# Changing a minibinder's side chains against a DinB-like domain-containing protein

Target, a DinB-like domain-containing protein from Bacteroidota: MKNSNDSELEVWMRGPIPAVPDLLQGIAHALLQVNEDIQKLDDSKINKFLWEKPFGMASIAFHIQHIAGVADRMLTYSQGESLSEKQFEELRLEEILNDEIQVSYLKEKLSNSIHNFVEQLKKIDSNTLTQVRFLGRKKIPTTQIGLLFHAAEHAQRHYGQLLSTVKILQHGIA

Starting binder: GYIELVEIAIEILENNEDLDEDMQDLVDMLEDVKKELEKNGNSEEARKLIEDFKHRFDSYMADNPGPELEEKIRKLLEKLLQ

This is the structural model for those sequences.
């Protein structure tokens, strides 16, 4: 039974996501919340400031691309794989101005990355969550669940920075 | 030379007490600089990769103030960009 208060609840209070392992529900909830919040941002209010860097801080475009990129990269590492050279190139380009990009495109890419991440969580065997995985070109050791959690934690951190950046730019401070 | 300067920058970032994933991204970018320098020397591509690193480093430091870390890396960048 759906009621109007359920649609207003934060994602983590809306109940379990079907087929996502119980231990990964919080990770999925956090990523879906970030995506939902970014999708609600008014395109007309942020598209004109997309690449502006207030006080030298990272741009709106960087944060949206970085959230999506970290989800993609942490998923790859969680599968026991190294990044492709294309993924490293995409990492490098996250802060590089591209005036052909609109915020709607960035939002679409973000949604696709988050959705794919959640779909892949459904396929994870809970017995592998504490297995060793490796991060970066230096192959820093961590765990599968550590990488998956980092995607969610990092998305929330960058969403907080993004919101502040939007407010600064909307009020003409910088 | 330039390879040694990049190796020093990598070590400084890796030994920072708060090495987070965003700083690891900076390390990965410097590793790409190092690979280009080893392969082609101070090529046009190497200089582009150094500028891309600098741009992202500037944003990182603006978001995450650290005057000692920033000073150390900027000194190396000055030498790399000459």
């Amino acid at each position: 039974m759906k009621n109007s208060n359920d649609s207003e609840l934060e994602v983590w209070m809306r109940g379990p996501i079907p087929a996502v392992p119980d231990l990964l529900q919080g990770i999925a909830h956090a990523l879906l919340q970030v995506n939902e919040d970014i999708q609600k941002l008014d395109d007309s209010k942020i598209n004109k400031f997309l690449w502006e860097k207030p006080f030298g801080m990272a741009s709106i475009a960087f944060h949206i691309q970085h959230i999506a990129g970290v989800a993609d990269r942490m998923l790859t590492y969680s599968q026991g794989e190294s990044l492709s050279e294309k993924q490293f190139e995409e990492l490098r380009l996250e802060e590089i101005l591209n005036d052909e990009i609109q915020v709607s495109y960035l939002k679409e890419k973000l949604s696709n990355s988050i959705h794919n991440f959640v779909e892949q969580l459904k396929k994870i065997d809970s017995n592998t969550l504490t297995q060793v995985r490796f991060l970066g070109r230096k192959k820093i050791p961590t765990t599968q669940i550590g990488l998956l959690f980092h995607a969610a934690e990092h998305a929330q951190r960058h969403y907080g920075q993004l919101l502040s950046t939007v407010k600064i730019l909307q009020h003409g401070i910088a | 030379g330039y390879i040694e300067l990049v190796e020093i920058a990598i070590e400084i970032l890796e030994n920072n007490e708060d090495l987070d994933e965003d700083m690891q991204d900076l390390v990965d970018m410097l590793e790409d600089v190092k690979k280009e320098l080893e392969k082609n020397g101070n090529s046009e591509e190497a200089r582009k990769l150094i500028e891309d690193f600098k741009h992202r480093f500037d944003s990182y430091m603006a978001d995450n103030p650290g005057p000692e870390l920033e000073e150390k890396i900027r000194k190396l960048l000055e030498k790399l960009l000459q």

All structures and binding outcomes described here were computed predictions rather than measurements.

## Variant 1: R56P

Binder R56, in helix 3, lay against target F62, hydrogen-bonded to the L91 backbone and formed a salt bridge with E94. Proline greatly underperformed the starting design in silico. No reliable pose emerged, but proline probably both removed these contacts and distorted the helix.

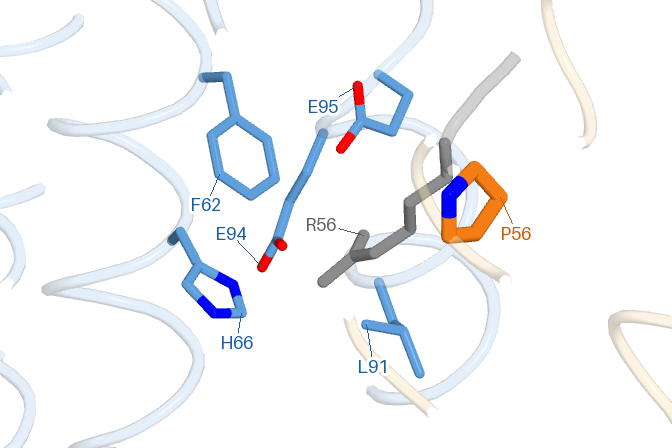
R56P, with the old side chain in gray, the new one in orange and target F62, L91 and E94 in blue. Here and below, any dashes link polar atoms that lie close in one sampled model; the text goes by what most predictions agree on, which may be fewer bonds.

## Variant 2: D25M

In helix 2, binder D25 rested on target L91. By the score, methionine was inferior to the start. It reached target R92 as well, but the binder shifted and its D22 lost hydrogen bonds to target H154 and H158, which may have outweighed the added packing.

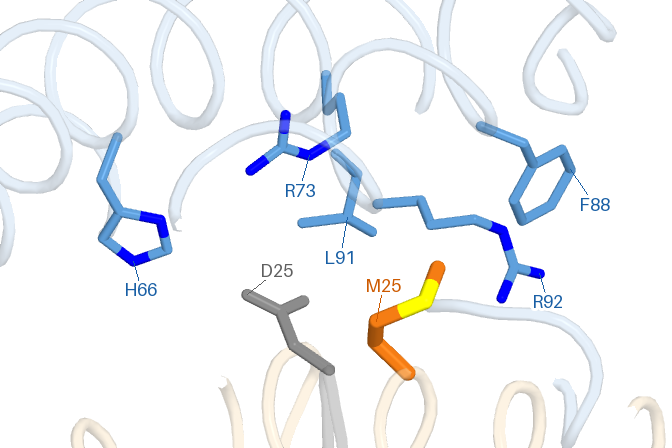
D25M beside target F88, L91 and R92.

## Variant 3: K35Q

Binder K35, in helix 2, sat near another positive charge, target R137. The glutamine variant roughly matched the start in silico and was not kept. Q35 only grazed that arginine, so the repulsion it removed had apparently cost little.

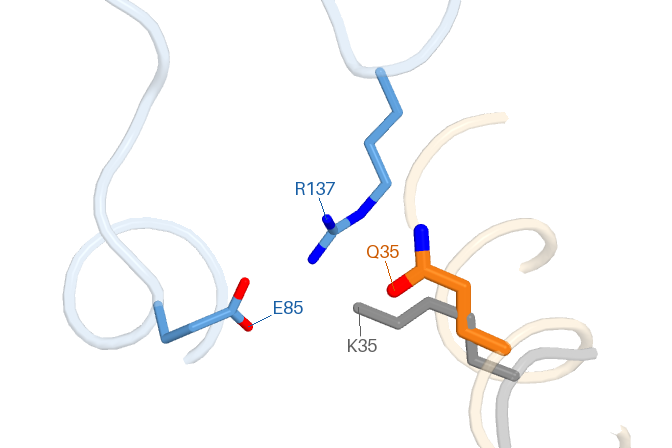
K35Q with target E85 and R137.

## Variant 4: R56V

Valine replaced the binder arginine that contacted target F62, L91 and E94. This variant was far inferior to the start by the score. V56 touched target L91 and R92 but could not supply the salt bridge or side-chain hydrogen bond, and binder D22 lost its bonds to target H154 and H158. Arginine's reach and polar tip probably helped position the binder.

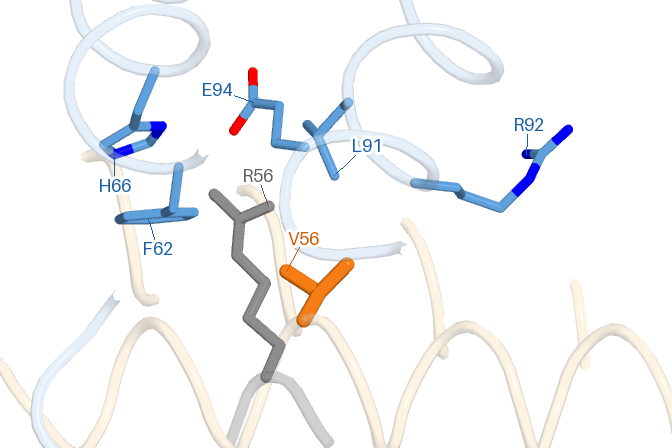
R56V among target F62, L91, R92 and E94.

## Variant 5: D22L+K35S

Both changes fell in helix 2, where binder D22 hydrogen-bonded to target H66, H154 and H158, and binder K35 lay near target R137. Together they underperformed the start in silico by a wide margin. The pose was too uncertain to interpret. Losing the histidine bonds was a plausible cause, though this pair did not separate the changes.

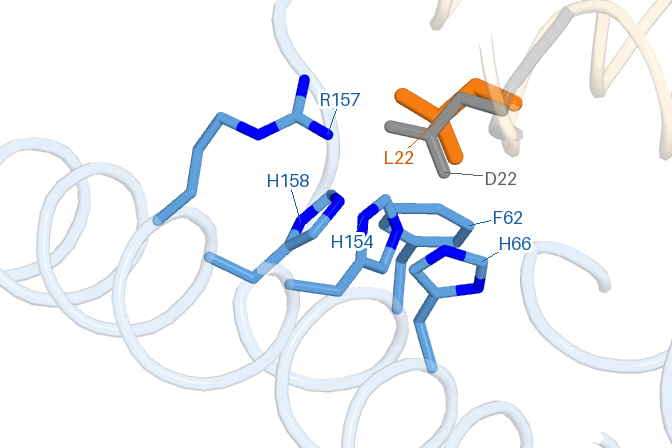
D22L with target H66, H154 and H158.

## Variant 6: D25M+D52F

Binder D25 touched target L91, while binder D52, in helix 3, contacted target I96 and formed a salt bridge with R92. The pair proved far inferior to the start by the score. M25 stayed on target L91, but F52 retained only target I96, and binder M29 also lost target R92. Since D25M alone had cost less, removing the salt bridge likely added to the damage.

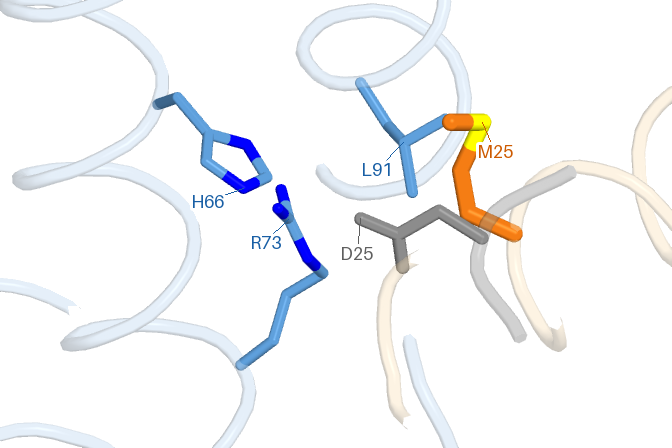
D25M near target H66, R73 and L91.

## Variant 7: L19E+E21L

Binder L19 occupied a loop without lasting target contact, and E21, in helix 2, lay against target M74 and H150. This variant outperformed the start in silico and became the running best. E19 likewise found no consistent partner, whereas L21 nestled among target V70, M74, L135, H150 and H154. Leucine probably suited this largely nonpolar patch better than a carboxylate, although a contribution from L19E could not be excluded.

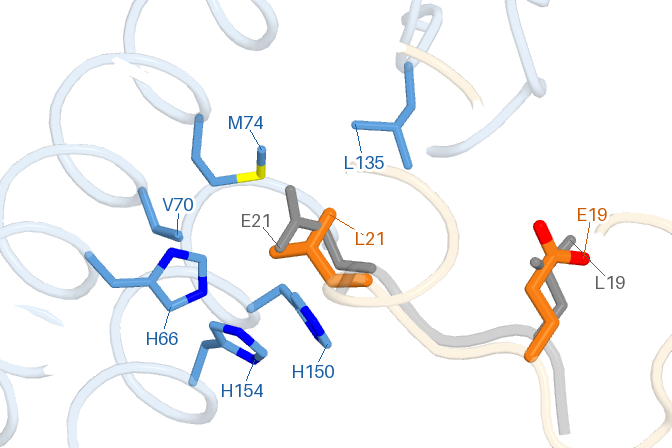
L19E+E21L with target V70, M74, L135, H150 and H154.

## Variant 8: E31R+D63E

Binder E31, in helix 2, touched target R137 and formed a salt bridge with K138. Binder D63, in helix 3, met target M57 and hydrogen-bonded to the A58 backbone. The combination was inferior to the running best by the score. E63 preserved its contacts, but R31 kept only target R137, and binder E14 also lost its salt bridge to target K138. Placing a positive charge beside two basic residues was the likelier problem.

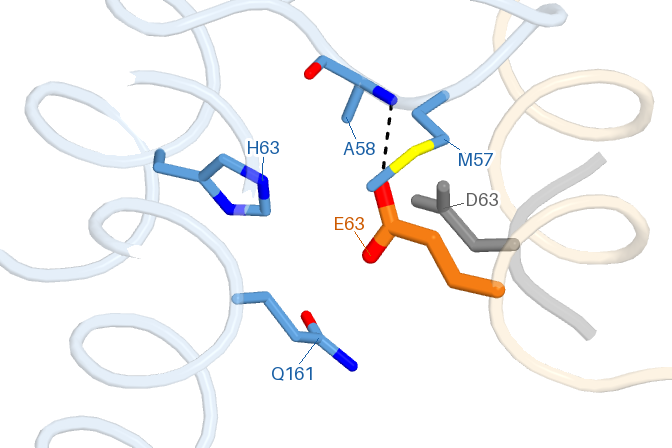
D63E beside target M57 and A58.

## Variant 9: H55I

In helix 3, binder H55 contacted target K53 and E95, hydrogen-bonding to the latter's backbone. Isoleucine was superior to the running best by the score and was carried forward with L19E+E21L. It settled against target E95 and I96, and binder D52 also gained contact with that target isoleucine. Nonpolar packing seemingly more than repaid the lost hydrogen bond.

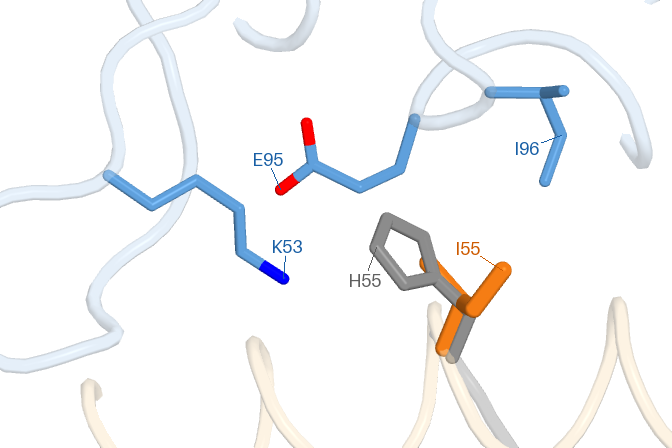
H55I with target K53, E95 and I96.

## Variant 10: L21H

Binder L21 sat among target V70, M74, L135 and H154. With histidine there, the design underperformed the running best in silico. H21 touched target V70, M74 and H150 but not L135 or H154. Like the original glutamate, it was probably too polar for this patch.

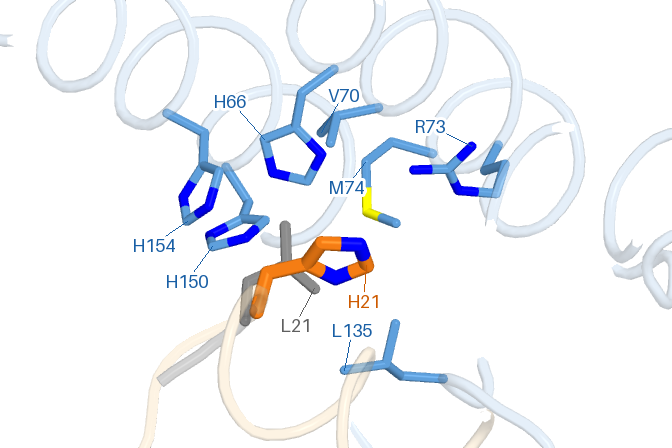
L21H among target V70, M74, L135, H150 and H154.

## Variant 11: E31Q

Glutamine replaced binder E31, which lay along target R137 and paired with the charge of K138. The result was inferior to the running best by the score. Q31 merely brushed target R137, and binder D28 lost its hydrogen bond to that residue's backbone. Because glutamine is close to glutamate in size, the negative charge appeared to be what mattered.

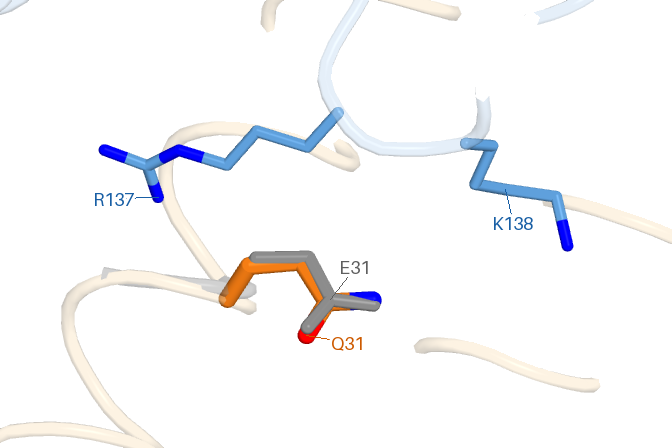
E31Q next to target R137 and K138.

## Variant 12: D32M+L49M

Binder D32, in helix 2, formed a salt bridge with target R137 but lay near the acidic E85. Binder L49, in helix 3, leaned on target R92. The variant came out about level with the running best in silico and was set aside. Both methionines contacted target R92, and M32 also reached target F88. New packing and rearranged salt bridges may have offset the lost contacts.

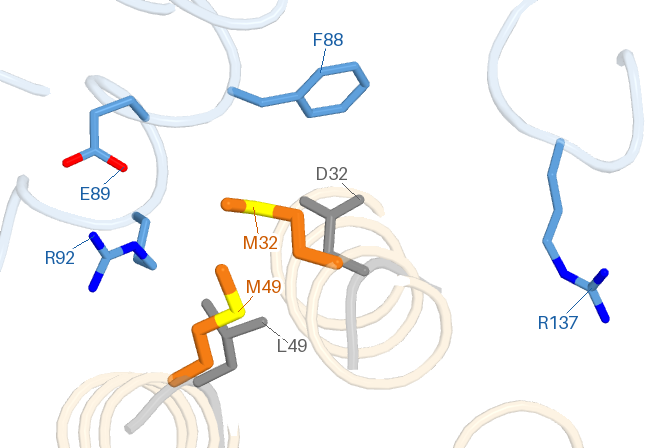
D32M+L49M with target F88, R92 and R137.

## Variant 13: I55T+S59T

In helix 3, binder I55 rested on target E95 and I96, while binder S59 hydrogen-bonded to target K53 and E95. The two threonines underperformed the running best in silico. T59 maintained those bonds, but T55 touched only target I96. Reduced nonpolar packing at position 55 was a reasonable explanation, though neither change was tested alone.

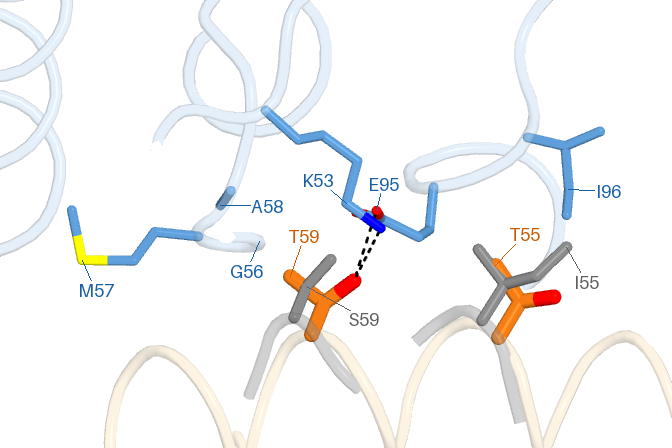
I55T+S59T with target K53, A58, E95 and I96.

## Variant 14: D63E

Binder D63, which contacted target M57 and the A58 backbone, was now lengthened on its own. By the score, this was comparable to the running best, and it was not adopted. E63 kept the hydrogen bond and added packing against target A58. That tolerance pointed to E31R as the liability in E31R+D63E.

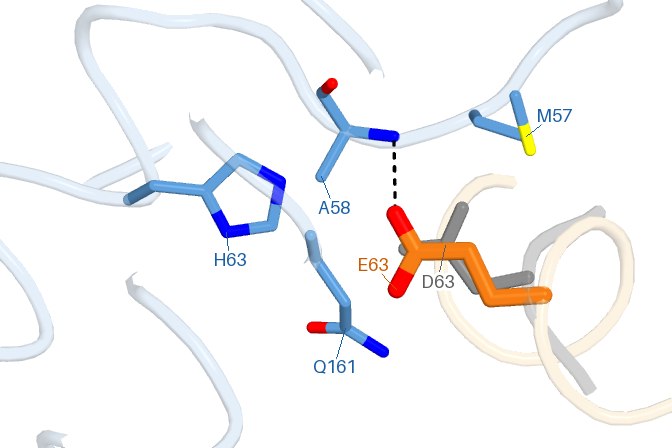
D63E with target M57, A58, H63 and Q161.

## Variant 15: D22L

Leucine alone replaced binder D22, the hydrogen-bond partner of target H66, H154 and H158. It heavily underperformed the running best in silico. L22 still touched target H66 and H158, but a hydrocarbon side chain cannot form hydrogen bonds. Their loss probably explained this result and could account for D22L+K35S too.

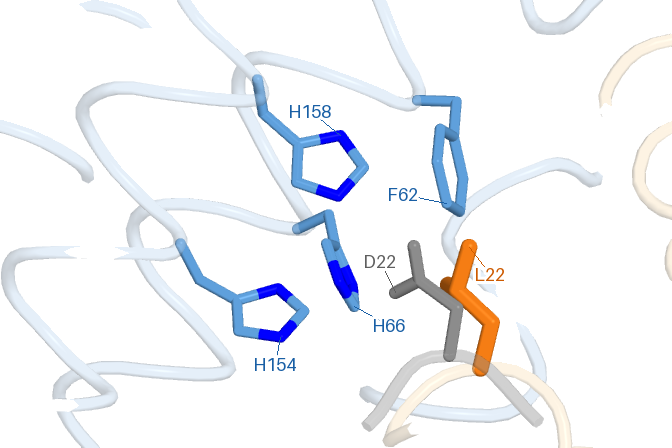
D22L among target F62, H66, H154 and H158.

## The overall best: L19E+E21L+H55I

This design was far superior to the start by the score, and its interface was predicted with confidence.

Final sequence: GYIELVEIAIEILENNEDEDLDMQDLVDMLEDVKKELEKNGNSEEARKLIEDFKIRFDSYMADNPGPELEEKIRKLLEKLLQ

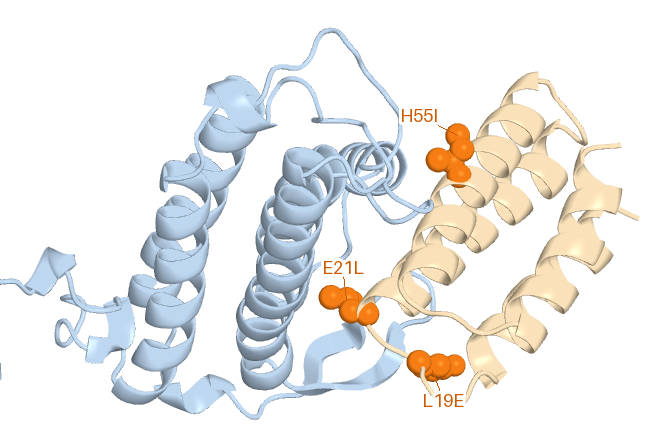
The final complex, with the target in pale blue, the binder in pale orange and the L19E+E21L+H55I side chains as orange spheres.

## What this target wants from a binder

The predictions favored an interface carried by binder helices 2 and 3, with specific polar anchors: aspartate at 22 for target H66, H154 and H158, arginine at 56 for target E94 and the L91 backbone, and glutamate at 31 for target K138. Aspartate at 52, facing target R92, also seemed useful, on less direct evidence.

Aliphatic side chains were preferred at two binder positions: leucine at 21 against target V70, M74 and L135, and isoleucine at 55 against target E95 and I96. K35Q, D63E and D32M+L49M were tolerated without predicted benefit.

The predictions argued against replacing the polar anchors with nonpolar residues, putting proline at binder position 56, removing the negative charge at 31, using methionine at 25, or placing polar side chains at 21 and probably 55. Added hydrophobic contact appeared to help only where the anchors stayed intact.